Shaping a nanobody against the chaperone Skp

The surface this nanobody covers is mostly helical, with hydrophobic side chains lying among glutamines and a few charged residues. It belongs to Skp from Mucilaginibacter, a periplasmic chaperone for outer membrane proteins. All structures and binding effects here are model predictions, and experiments might show something different.

Target sequence: MRKLFKVTLLALSLLFVGKFSNAQSKIGYVDFQSIVSQMPEAKTIKPQIDAYQKQFVTQLTAMNNELQTKGKAFQDQSKTMTDAVKATKQAELQDLQKKMQDYQATAQQQVDAKSNELVKPVTDKARAAVNDVAKEKGVNYVLDSSQGSALLVSNDGTDLTASVKTKLGIK

Starting nanobody: QVQLAESGGGLVQPGGSLRLSCSASGGTSDIYAMGWYRQAPGKQRELVASIRNGIIETTNYADSVKGRFTISRDNVEKRVYLEMNNLKPEDTAVYYCNAKGLLVEYWGQGTQVTVSS

A model of the two together, with the target as the first chain:
Amino acid sequence: MRKLFKVTLLALSLLFVGKFSNAQSKIGYVDFQSIVSQMPEAKTIKPQIDAYQKQFVTQLTAMNNELQTKGKAFQDQSKTMTDAVKATKQAELQDLQKKMQDYQATAQQQVDAKSNELVKPVTDKARAAVNDVAKEKGVNYVLDSSQGSALLVSNDGTDLTASVKTKLGIK
Amino acid sequence: QVQLAESGGGLVQPGGSLRLSCSASGGTSDIYAMGWYRQAPGKQRELVASIRNGIIETTNYADSVKGRFTISRDNVEKRVYLEMNNLKPEDTAVYYCNAKGLLVEYWGQGTQVTVSS
């Protein structure tokens, strides 16, 4: 009875120790910017963005040329205009300038959306490699150690950067 | 990999001027924007000014610095400048150069600007 009770209490304490020792997490860190900037897929993104934005540059150039042409015509003819005609032409120039600014803002949003679309598979691949290396090394949390990150101190963490680069086939 | 180097910080009296400079080196081909952020003690890092190489070049300024600060770029040397005029004690902060690439964002180490009499 007493020996069986002591063995049962020891077995229960071992179960709790195993349970709580798994609660202590290992922390790794990775220079994520170093990884993504060296991926081969990263080299193809800028040419695609440049090609995509060409259509917007073409339209903005046309709008700017129209603004300049109409602005000069107004300057050349303003001395022979009535005050009412002047006010109307000035409002038209202001409206055209506003439309050009609005188009530029909208076009930039579309270029940014396209950039995010092209970037996402690259960053997703890098994150998957980080996750795989973390699992292989028994690391539960991985912090970004890139310049400008919130990480100030990494004394006790494991640097996973080289292992992740190896997983991705980059040096 | 892009590296950013800031210079031009220091101590200045209220109403004074400073010019910050930031140079980018390394593989800079994917950089589309550069700018300046600042962080005062106990505050979050905030945008001060940026210059973007999008469809056309545009600039953006925090309301608190409009009319006093000017961002400019040297296209030849991949440098960005922040001309800071009429400096006030509330401009005291660490100023960080920032560069935005398509995949990653780059930060400088920061330069201290202190505005005190």

Residues are numbered sequentially along each chain, not by an antibody scheme. Each round makes one or more replacements in the template, meaning the best nanobody so far.

1. Ser29Glu changes a CDR1 residue that only grazes the target's Lys46. The modelled interaction gets stronger, and Glu29 enters the template. The glutamate also just brushes Lys46, so direct contacts do not explain the gain, although attraction between opposite charges may contribute.

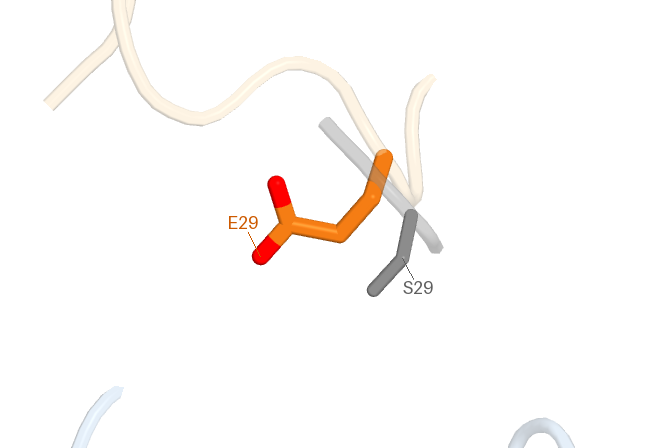
Ser29Glu, with the old side chain gray and the new one orange; target residues, blue in close-ups, are too distant to appear here. Here and below, any dashes link polar atoms that lie close in one sampled model; the text follows the consensus of the predictions, so the two can differ.

2. Ile55Val shortens a CDR2 residue that lies against the target's Gln53, Phe56 and Ala107 and makes a backbone hydrogen bond to Gln108. This variant is a poorer predicted binder, so Ile55 stays. Valine meets Phe56, Val57 and Leu60 without that bond, suggesting that in this template the loop settles less favorably.

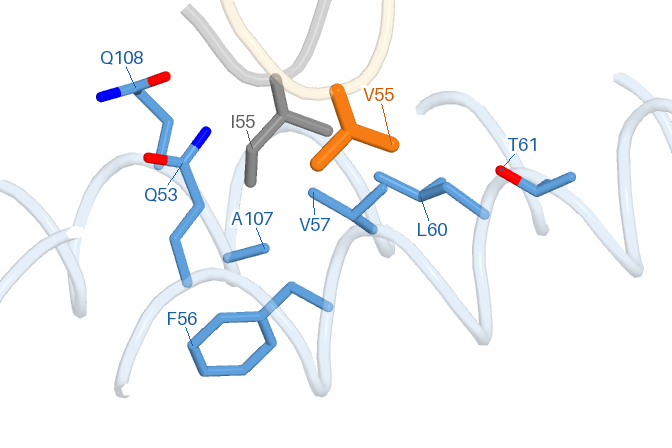
Ile55Val among target residues including Gln53, Phe56, Leu60 and Gln108.

3. Val104Arg puts a long, charged side chain in CDR3, where valine rests on the target's Gln33. The variant is predicted to bind more weakly and is set aside. It cannot be placed reliably on Skp, so a poor fit for the larger residue is only a possible explanation.

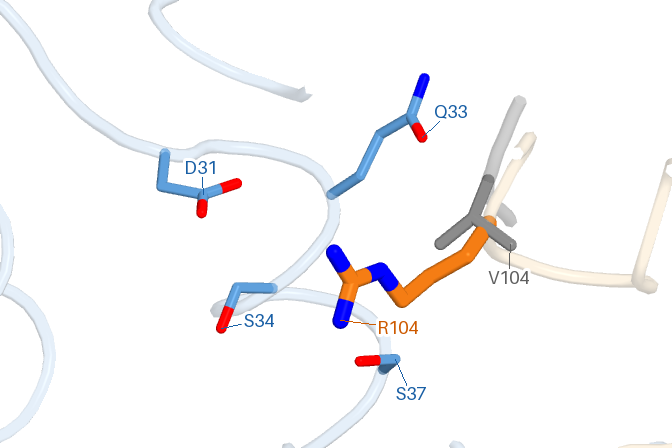
Val104Arg with the target's Asp31, Gln33, Ser34 and Ser37.

4. Ile56Asn gives CDR2 an amide where isoleucine leans on the target's Gln104. The modelled interaction gets weaker, and Ile56 is kept. Asparagine still touches Gln104 and even adds a hydrogen bond to it. An amide must give up bonds to water to make such a contact, so the new bond probably fails to repay the lost nonpolar surface.

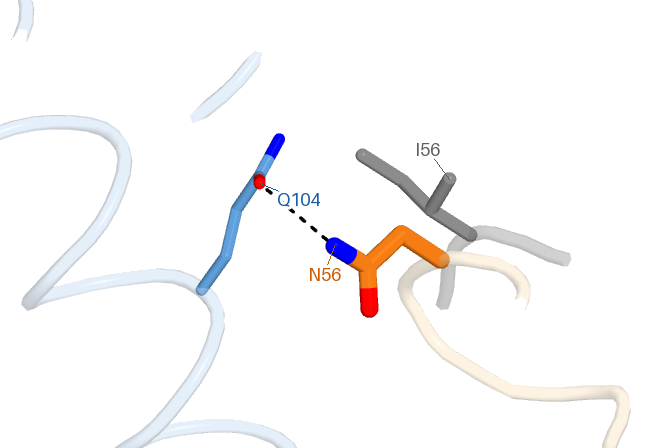
Ile56Asn beside the target's Gln104.

5. Leu102Asp introduces an acid where the CDR3 leucine contacts the target's Ile49. The result is a far poorer predicted binder, and the template is unchanged. No dependable complex emerges. A short carboxylate is probably costly to bury beside a hydrophobic side chain.

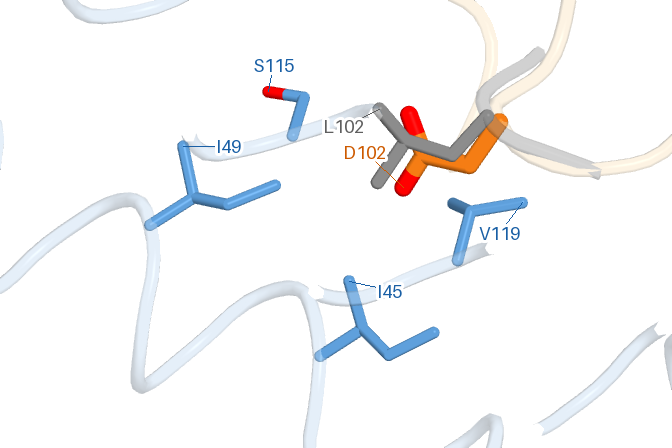
Leu102Asp laid onto the earlier design's pose, with the target's Ile45, Ile49, Ser115 and Val119.

6. Thr58Asn and Val104His come together: Thr58 in CDR2 has no lasting contact with Skp, while Val104 touches the target's Gln33. The modelled interaction gets much weaker, and neither is kept. The binding geometry becomes uncertain. Histidine is the likelier cause because it alters a contact position, but the two effects cannot be separated.

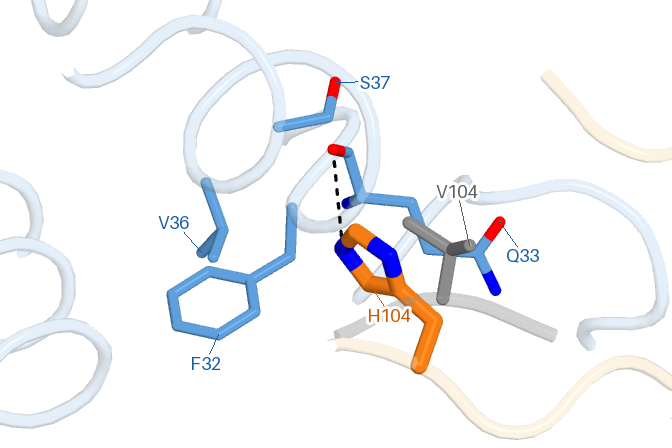
Val104His with the target's Phe32, Gln33, Val36 and Ser37.

7. Val104Ala and Tyr106Leu shrink two CDR3 residues, the valine lying on the target's Gln33 and the tyrosine skimming Gln33 and Gln147. This variant is predicted to bind far more weakly and is dropped. Its position on Skp is unresolved. Lost packing near Gln33 is a plausible cause, though neither replacement can be blamed alone.

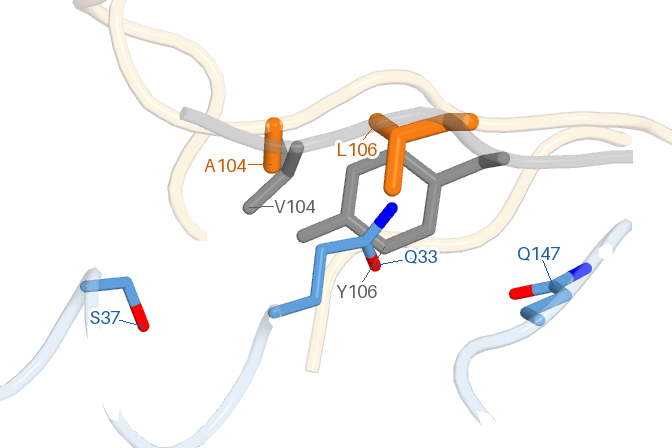
Val104Ala and Tyr106Leu with the target's Gln33, Ser37 and Gln147.

8. Ile55Thr brings a hydroxyl to the residue that contacts the target's Gln53, Phe56 and Ala107 and has a backbone bond to Gln108. The modelled interaction gets much weaker, so the template stands. The model finds no convincing placement. Threonine is branched like isoleucine and close to valine in size, which points to its polarity as the problem beside Phe56.

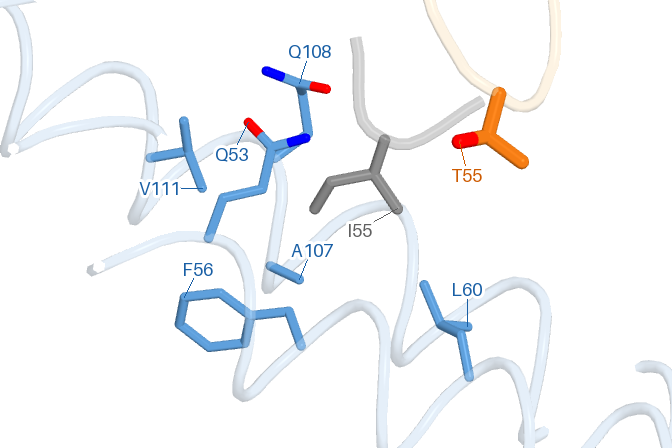
Ile55Thr laid onto the earlier design's pose, with target residues including Phe56, Ala107 and Gln108.

9. Ile55Met offers a flexible, unbranched side chain to the same target site around Gln53, Phe56 and Ala107. The variant is a poorer predicted binder and is not kept. Methionine reaches Leu60, Ala107 and Gln108 but loses Gln53, Phe56 and the backbone hydrogen bond. Shape apparently matters here as well as hydrophobicity.

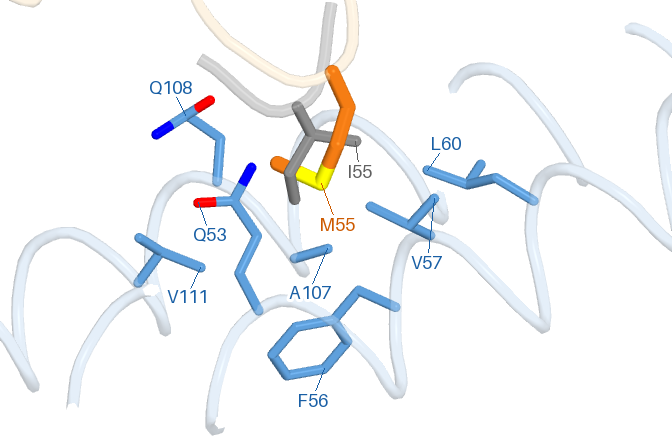
Ile55Met among target residues including Phe56, Leu60, Ala107 and Gln108.

10. Glu105Asp shortens a CDR3 acid that makes a backbone hydrogen bond to the target's Gln33. The nanobody is predicted to bind more weakly, so Glu105 remains. Aspartate hardly reaches Gln33, and the bond is gone. Since the charge is unchanged, a shift in local backbone geometry is a reasonable inference.

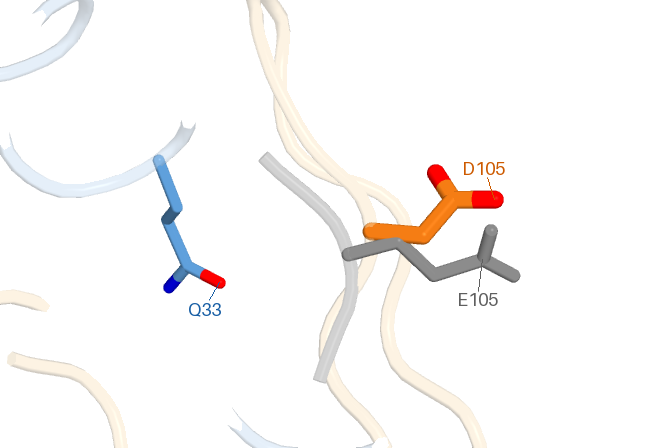
Glu105Asp beside the target's Gln33.

11. Gly54Val and Leu102Arg alter two loops: Gly54 in CDR2 only brushes the target's Gln53 and Gln108, while Leu102 in CDR3 sits against Ile49. The modelled interaction gets stronger, and both join the template. Val54 contacts the target's Gln108 and Val111 and makes a backbone hydrogen bond to Gln108, while Arg102 lies along Ile45 and Ile49. The binder's Ile55 switches its backbone bond from Gln108 to Gln53 and now rests against Gln108. Valine may fill space that glycine leaves empty, and arginine, unlike aspartate, has a long nonpolar stem to lay on the isoleucines. The credit belongs to the pair.

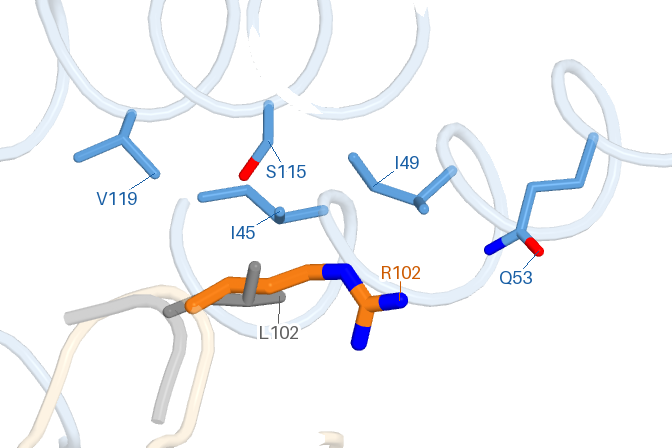
Leu102Arg with target residues including Ile45, Ile49 and Ser115.

12. Leu103Tyr enlarges the CDR3 residue nestled among the target's Val36, Ala42, Ile45, Val119 and Val122. A far poorer predicted binder results, and Leu103 is retained. No reliable arrangement of the complex is found. This hydrophobic pocket probably cannot accommodate a rigid ring tipped with a hydroxyl.

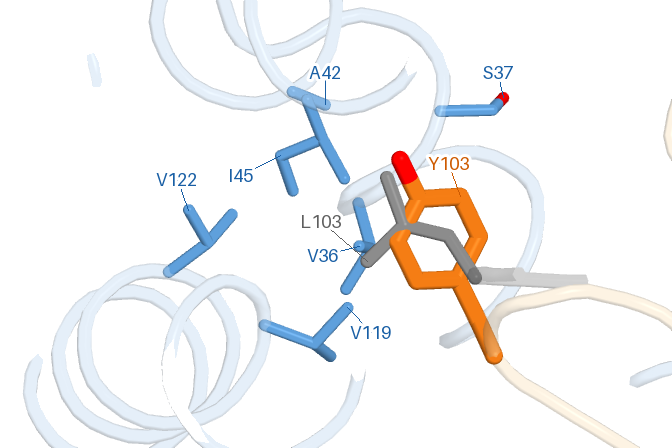
Leu103Tyr with target residues including Val36, Ala42, Ile45, Val119 and Val122.

13. Asp30Tyr accompanies Val54Pro. Asp30 in CDR1 grazes the target's Lys46, while Val54 touches Gln108 and Val111 and has a backbone bond to Gln108. The variant is predicted to bind much more weakly and is discarded. Its contacts are uncertain. Proline lacks a backbone amide hydrogen and may distort CDR2, but the tyrosine could also contribute.

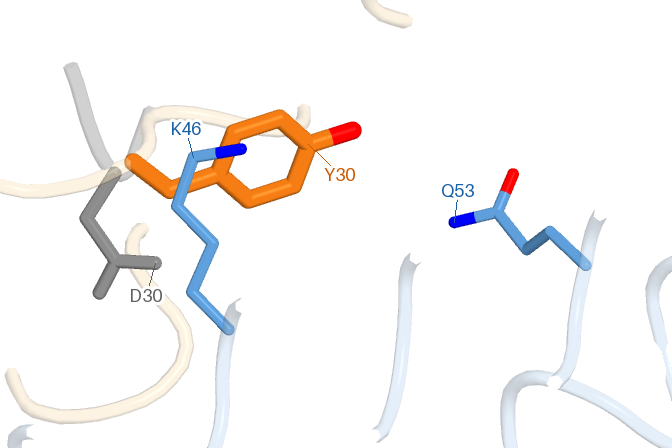
Asp30Tyr laid onto the earlier design's pose, with the target's Lys46 and Gln53.

14. Ile55Val is tried on the current template, where isoleucine contacts the target's Gln53, Phe56, Ala107, Gln108 and Val111, with a backbone bond to Gln53. The variant is a better predicted binder and becomes the template. Valine keeps that bond and all the packing except against Gln53. The same replacement slides toward Val57 and Leu60 in round 2, so perhaps the neighboring Val54 now holds the loop in place. A replacement's effect can reverse when the rest of the binder changes.

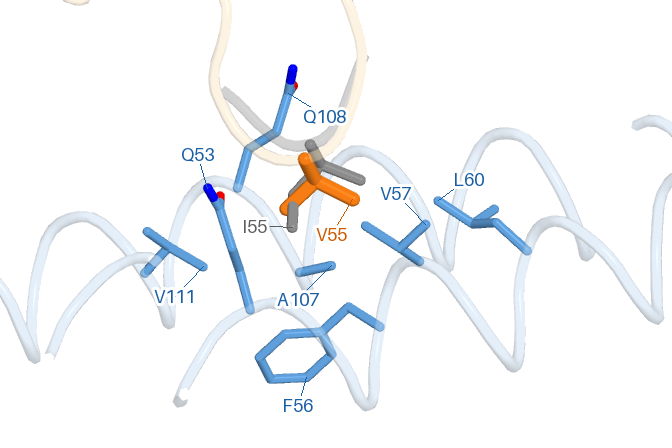
Ile55Val with target residues including Gln53, Phe56, Ala107, Gln108 and Val111.

15. Leu103Tyr is combined with Glu105Asn, changing both the leucine in the target's hydrophobic pocket and the glutamate with a backbone bond to Gln33. The modelled interaction gets far weaker, and neither is carried forward. The nanobody has no well-defined placement. Tyrosine alone causes a large loss in round 12 and could account for this one, leaving the role of asparagine unknown.

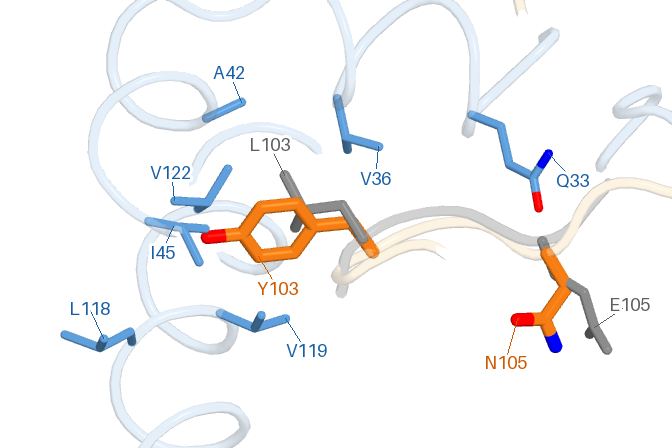
Leu103Tyr and Glu105Asn laid onto the earlier design's pose, with target residues including Gln33, Val36, Ile45 and Val119.

16. Arg52Ser replaces the CDR2 arginine that forms a salt bridge with the target's Asp112. The nanobody is predicted to bind far more weakly, so Arg52 stays. The model no longer settles on a complex. Serine has neither the reach nor the charge for this bridge, which suggests that the ion pair is an anchor.

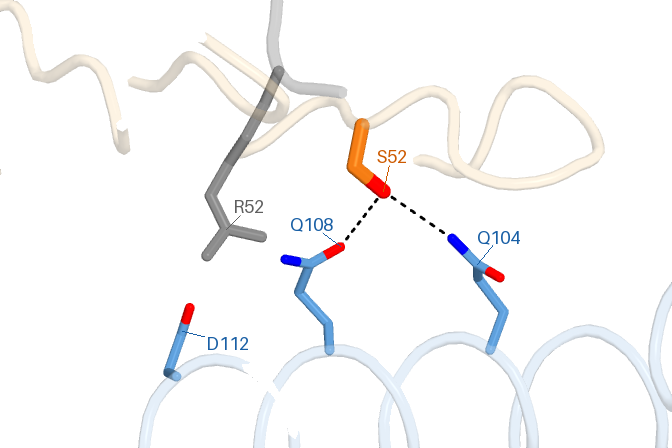
Arg52Ser with the target's Gln104, Gln108 and Asp112.

17. Val55Tyr comes with Tyr106Asp. Val55 sits among the target's Phe56, Ala107, Gln108 and Val111 with a backbone bond to Gln53, while Tyr106 lightly touches Gln33 and Gln147. This is a much poorer predicted binder, and the template holds. Tyr55 moves to the target's Leu60 and Thr61, and Asp106 only skims Gln147. The binder's Ile56 gains a backbone bond to Gln104, but Val54 loses its bond to Gln108 and its contact with Val111, and Arg102 loses a hydrogen bond it makes to Ser115 in the template. The bulky ring probably displaces CDR2, though the aspartate may share the blame.

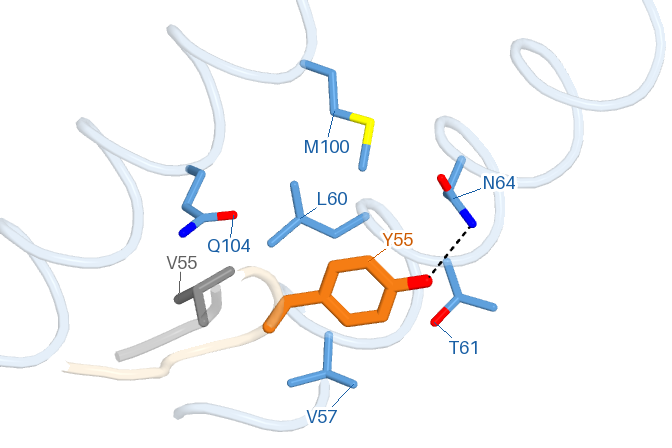
Val55Tyr, with the old binder laid onto the new pose, near target residues including Val57, Leu60 and Thr61.

18. Arg52Leu and Tyr106Val put aliphatic side chains in place of the arginine paired with the target's Asp112 and the tyrosine grazing Gln33 and Gln147. The modelled interaction gets much weaker, and both are rejected. No trustworthy structure of the complex results. Loss of the salt bridge would agree with round 16, although the effect of valine is not isolated.

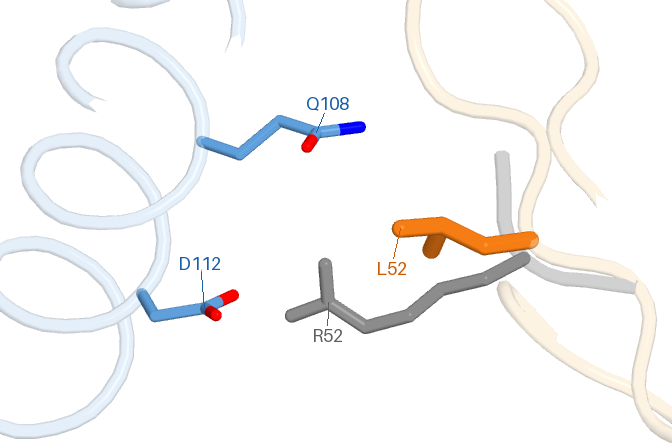
Arg52Leu laid onto the earlier design's pose, with the target's Gln108 and Asp112.

The best design is the template from round 14, carrying Ser29Glu, Gly54Val, Ile55Val and Leu102Arg. It is predicted to bind far more tightly than the starting nanobody, and its interface is modelled with confidence.

Final nanobody: QVQLAESGGGLVQPGGSLRLSCSASGGTEDIYAMGWYRQAPGKQRELVASIRNVVIETTNYADSVKGRFTISRDNVEKRVYLEMNNLKPEDTAVYYCNAKGRLVEYWGQGTQVTVSS

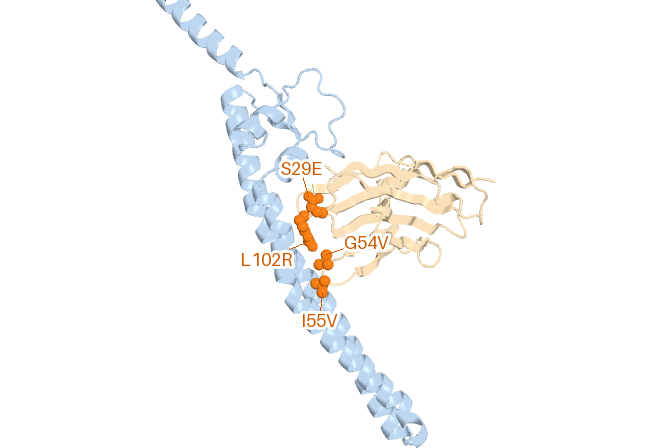
The final complex, with Skp pale blue, the nanobody pale orange and the side chains that differ from the start as orange spheres.

The predictions favor a binder with two apparent anchors: Leu103 in the target's pocket of Val36, Ala42, Ile45, Val119 and Val122, and Arg52 paired with the target's Asp112. In the final model, the binder's Arg102 also forms a salt bridge with Asp112, lies against Ile45 and hydrogen bonds to Ser115, a mixed setting that suits a long, positively charged side chain.

In CDR2, the predictions favor compact, branched, nonpolar residues. Val54 and Val55 cover the target's Phe56, Ala107, Gln108 and Val111 and make backbone bonds to Gln108 and Gln53, while Ile56 rests on Gln104. In CDR3, Val104 and Glu105 are preferred beside the target's Gln33, and the framework's Trp107 adds a backbone bond to Gln147. Glutamate is favored over serine at binder position 29, without a clear contact to explain it.

The models argue against removing the binder's Arg52, placing tyrosine at 103, aspartate at 102 or 105 or arginine at 104, and making 55 or 56 polar. At position 55, the predicted choice between isoleucine and valine depends on the rest of the binder, so it is worth retesting whenever nearby residues change.